Mutating a nanobody against a Vibrio DUF4116 protein

Our target is a DUF4116 domain-containing protein from Vibrio, possibly just one domain of it.

Target sequence: MYRILPKCLLNQWHYEKLIKLNGVFLKWIPQEMKNYDLCFDALSSDGTLLKYVPNELIDKPMCYEALCRNNNARACVPDSLWDAHCERIIAKKLNGYHCSYI

Starting nanobody, numbered sequentially along the chain: QVQLVESGGGLVQAGGSLRLSCAASGYTDSINHMGWYRQAPGKERELVAGIIISRGFIYYADSVKGRFTISRDNAKNTVYLQMNSLKPEDTAVYYCAARAKGSNPFDYWGQGTQVTVSS

Every structure and binding effect here is a computed prediction, not a measurement.

We begin with R55F, taking the starting nanobody as the reference. In CDR2, R55 lies against the target's F40 and forms a salt bridge with its D41. Predicted binding deteriorates versus the reference. The variant has no reliable docked position, perhaps because a ring cannot replace the charge pairing.

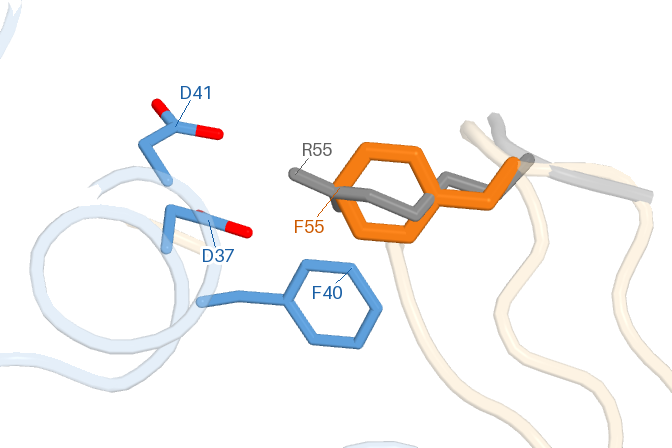
R55F overlaid on the earlier pose near target D37, F40 and D41, with the old side chain gray, the new one orange and target residues blue. The close-ups each come from a single predicted structure, whose polar contacts are dashed; the text counts only contacts that most of the models share.

R55M puts a flexible, uncharged chain at the same spot, beside target F40 and D41. The predicted direction for binding is downward. Again the placement is uncertain, which suggests that arginine's length without its charge is not enough.

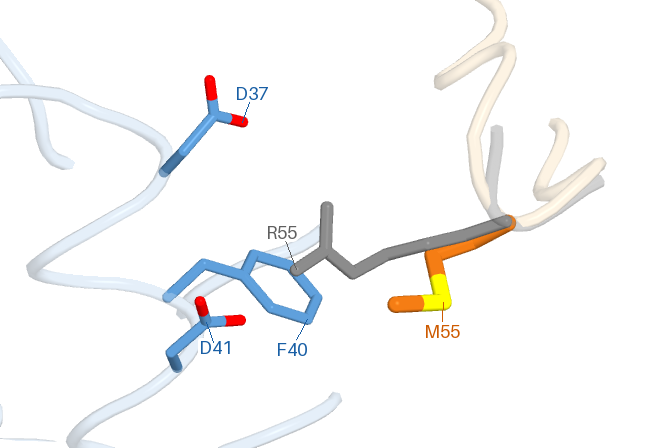
R55M overlaid on the earlier pose near target D37, F40 and D41.

In CDR1, H33Y replaces a histidine that rests on the target's Y36. With this mutation, the binder's modelled hold loosens. No dependable complex emerges, and the larger ring may crowd that tyrosine.

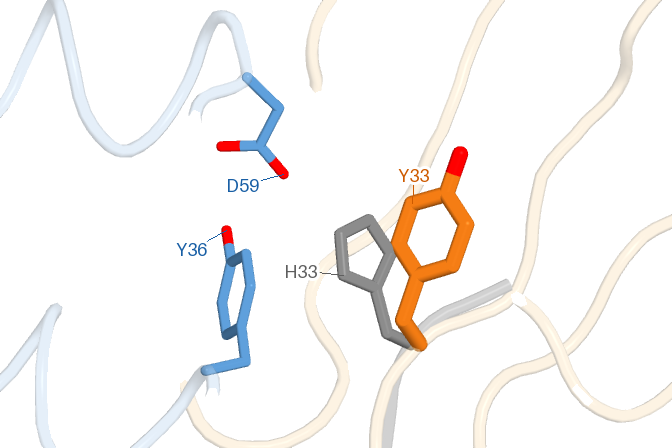
H33Y overlaid on the earlier pose near target Y36 and D59.

Now take H33Q together with F57I. H33 touches target Y36, while F57, in CDR2, lies against target P61, Y64 and Y101. With both in place, the binder is predicted to outbind the reference, so we carry both forward. Q33 only grazes target Y36 and D59, and I57 meets target F40 and Y101. Elsewhere, the binder's D62 gains a salt bridge to target R88, and its K65 hydrogen-bonds to target H85 and the backbone of target I102, while its I52 leaves target P61. Smaller side chains may let the nanobody settle differently, but we cannot credit either mutation alone.

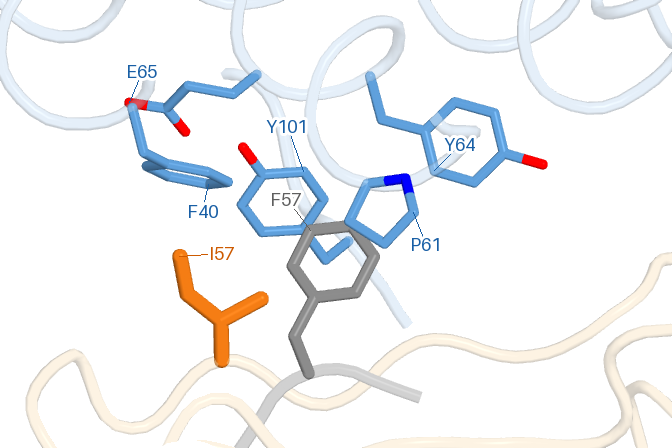
F57I with target F40, P61, Y64, E65 and Y101.

M34V changes a CDR1 methionine that has no lasting contact with the target. For this variant, the interface is computed to bind better, and it becomes the reference. Valine makes no lasting contact either, so the interface offers no explanation. The effect could come through the nanobody's own packing.

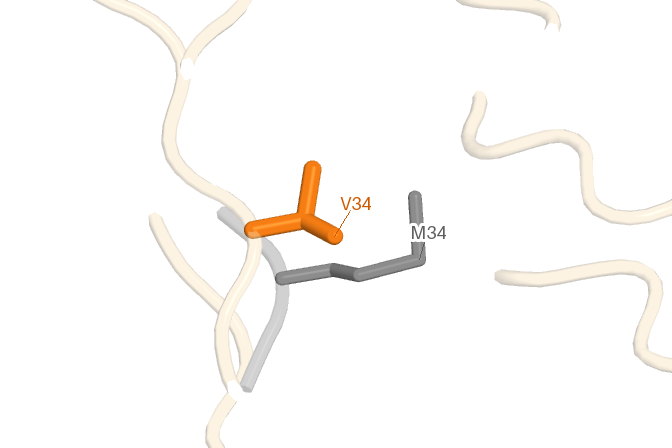
M34V, with no target residue close enough to draw.

In CDR3 we pair G102F with S103T. The backbone of G102 hydrogen-bonds to target N35 and D37, and S103 brushes target N35 and Y36. Predicted binding falls below the reference. F102 now lies against target Q12 without those hydrogen bonds, T103 has no consistent contact, and the binder's Q33 settles onto target Y36. The loop may need glycine's compactness, though this pair cannot establish that.

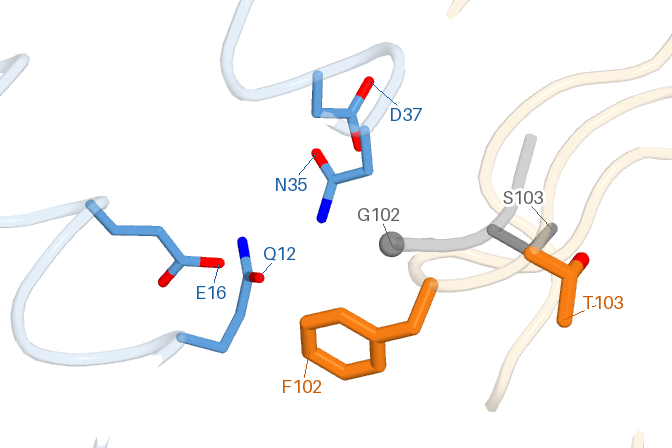
G102F and S103T with target Q12, E16, N35 and D37.

R55L places leucine where arginine touches target F40 and pairs with target D41. Here the predicted direction is steeply downward. The complex is poorly defined, presumably because leucine, though suited to an aromatic neighbour, offers the aspartate nothing.

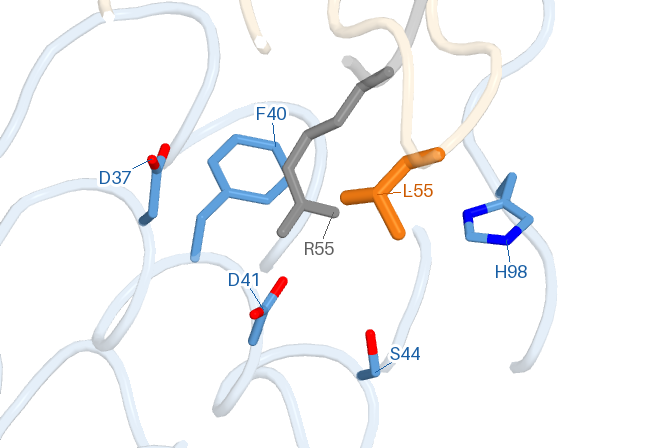
R55L with target D37, F40, D41, S44 and H98.

Next come I58L and R99Q together. I58, in CDR2, only skims target Y101 and I102, whereas R99, in CDR3, lies on target Y36 and forms a salt bridge with target D37. With these mutations, the modelled hold loosens greatly. There is no trustworthy pose to inspect. Losing the salt bridge is a plausible cause, but the two changes are not separated.

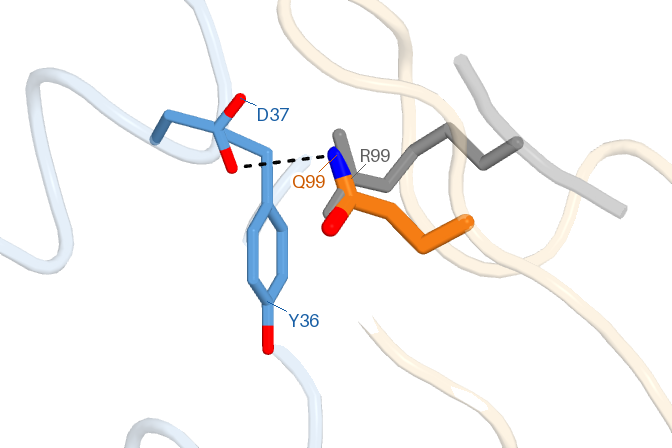
R99Q with target Y36 and D37.

N32D puts an acid in place of a CDR1 asparagine that hydrogen-bonds to target D37. With it in place, the binder is expected to outbind the reference, and we keep it. D32 now sits near the like charge of target D37, which would ordinarily be unfavourable, while the binder's framework L47 gains contact with target K60. The local chemistry does not explain the gain.

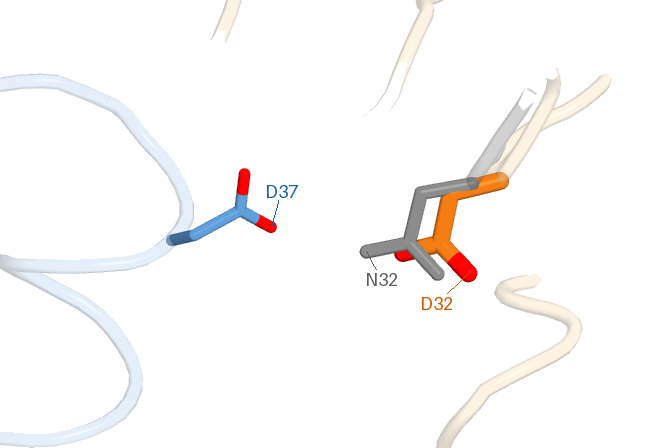
N32D with target D37.

I58D introduces an acid in CDR2, where isoleucine lightly touches target Y101. For this variant, the interface is predicted to bind better, making it our new reference. D58 has no persistent partner on the target. A polar residue may suit this peripheral position, but no new contact accounts for the result.

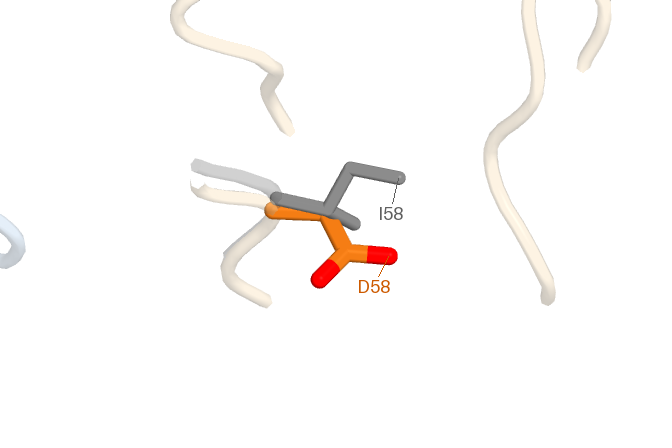
I58D, with no target residue close enough to draw.

Now we combine R55F with P105G. R55 engages target F40 and D41, and P105, in CDR3, rests against target Y36. Computed binding deteriorates sharply versus the reference. The nanobody finds no convincing placement. R55F was already unfavourable alone in the starting design, so we cannot say how much comes from trading proline's rigid ring for glycine.

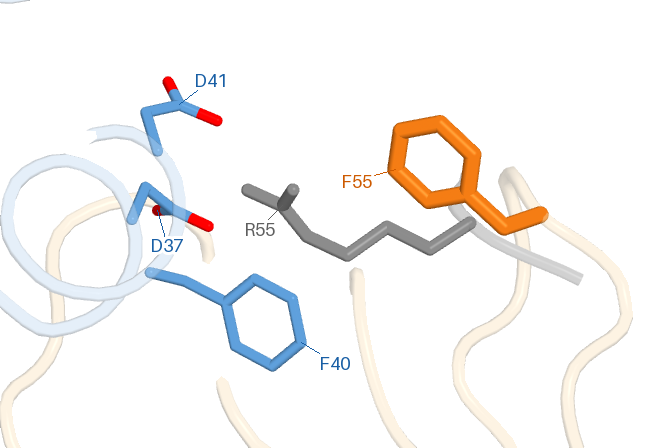
R55F overlaid on the earlier pose near target D37, F40 and D41.

N104H alters a CDR3 asparagine that nestles against target N35 and L57 and hydrogen-bonds to the backbone of target Y36. The predicted trend in binding is downward. Histidine makes only glancing contact with target K34 and L57, although the binder's Q33 gains a hydrogen bond to target D59. The small amide probably reaches the backbone in a way the ring cannot.

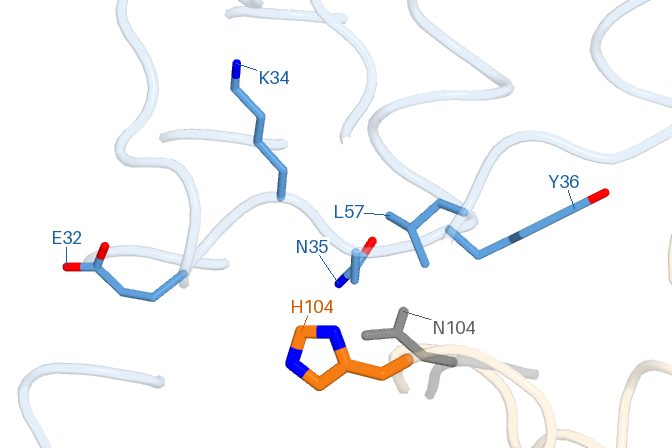
N104H with target E32, K34, N35, Y36 and L57.

R55S swaps the arginine that meets target F40 and D41 for a short, polar side chain. With serine, the modelled hold loosens markedly. The pose is again unresolved. Aromatic, aliphatic and polar replacements have all fared worse, and the shared loss of positive charge is the simplest reading.

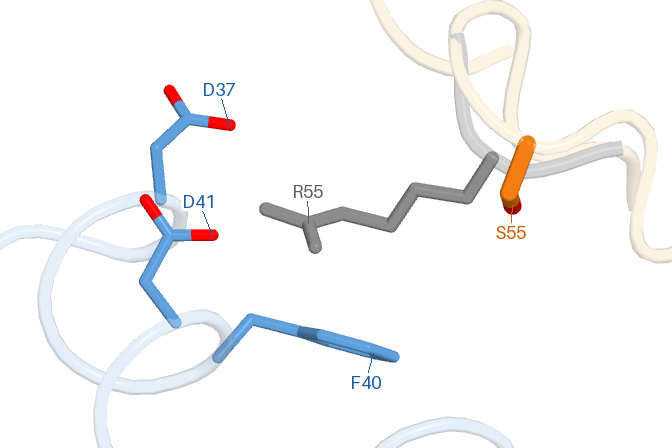
R55S overlaid on the earlier pose near target D37, F40 and D41.

Here is S103T by itself, at a serine that now just brushes target Y36 and D37. With it in place, the binder is predicted to roughly match the reference, which stays as it is. Threonine makes the same faint contacts, so there seems to be room for its methyl group. This points to G102F as the likelier problem in the earlier pair, although the reference has since changed.

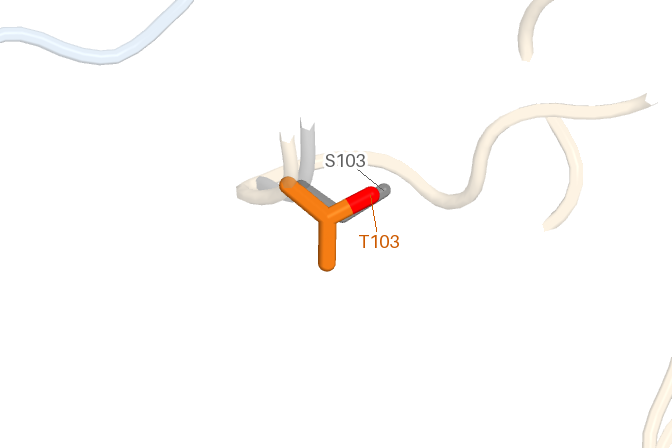
S103T, with no target residue close enough to draw.

I52F enlarges a CDR2 isoleucine that in the current reference sits against target Y36 and P61. For this variant, the interface is computed to bind far worse. No reliable arrangement appears, and the ring may be the wrong shape for this space.

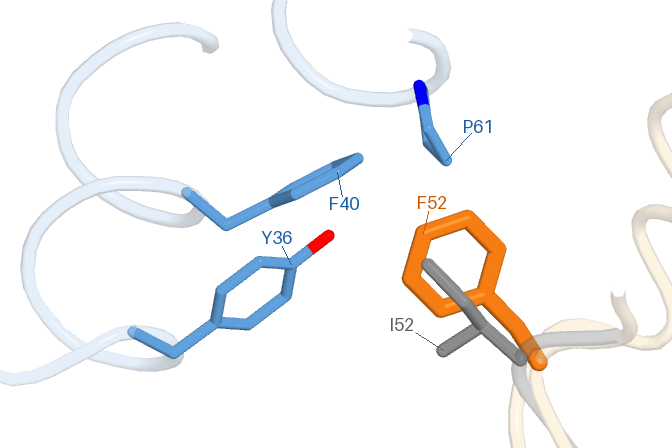
I52F overlaid on the earlier pose near target Y36, F40 and P61.

I52M puts an unbranched chain against the same target Y36 and P61. Predicted binding drops far below the reference. Methionine keeps those contacts and adds target F40, but the binder's D62 loses its contact with target D83 and its hydrogen bond to the backbone of target A84. Both replacements suggest that this site needs isoleucine's compact, branched shape, with hydrophobicity alone being insufficient.

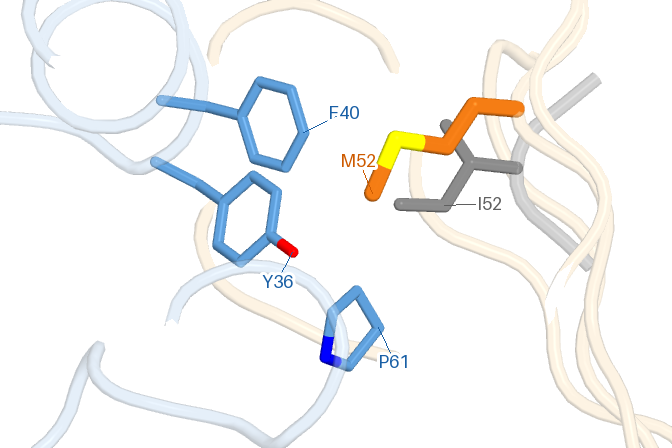
I52M with target Y36, F40 and P61.

Y59F removes the hydroxyl from a CDR2 tyrosine that leans on target P61. The predicted direction is sharply downward. Phenylalanine still leans on that proline, so the contacts leave the loss unexplained.

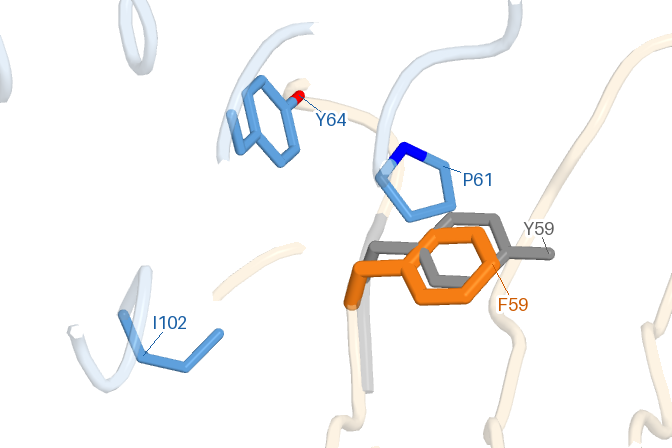
Y59F with target P61, Y64 and I102.

The best design overall carries N32D, H33Q, M34V, F57I and I58D. It is predicted to bind far better than the starting nanobody, with a confidently modelled interface.

Final sequence: QVQLVESGGGLVQAGGSLRLSCAASGYTDSIDQVGWYRQAPGKERELVAGIIISRGIDYYADSVKGRFTISRDNAKNTVYLQMNSLKPEDTAVYYCAARAKGSNPFDYWGQGTQVTVSS

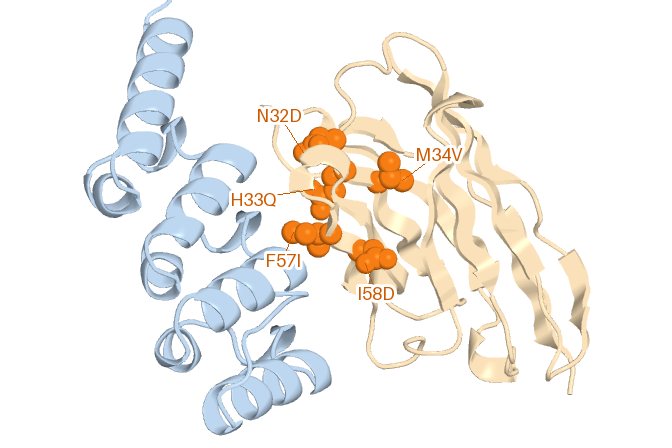
The whole final complex, with the target pale blue, the binder pale orange and side chains that differ from the start as orange spheres.

So what does this target want? The predictions favor positive charge facing its acidic helix: the binder's R55 pairs with target D41, and its R99 and K101 pair with target D37. The evidence is strongest for R55, since R99 changed only in a pair and K101 is untested. They also favor closely fitted packing on target Y36, F40 and P61, supplied by the binder's I52, I57, Y59 and P105, along with the long arginine side chains. In CDR3, glycine at 102 and asparagine at 104 preserve hydrogen bonds to target D37 and the Y36 backbone, while 103 accepts serine or threonine. The framework contributes too, with L47 on target K60 and D62 on target D83 and A84.

The predictions argue against neutral residues at binder position 55, phenylalanine or methionine at 52, tyrosine at 33, histidine at 104, loss of the hydroxyl at 59 and probably bulk at 102. The predicted gains come from the smaller Q33 and I57 together, and from D32, V34 and D58 around a retained core, those three for reasons the contacts do not reveal.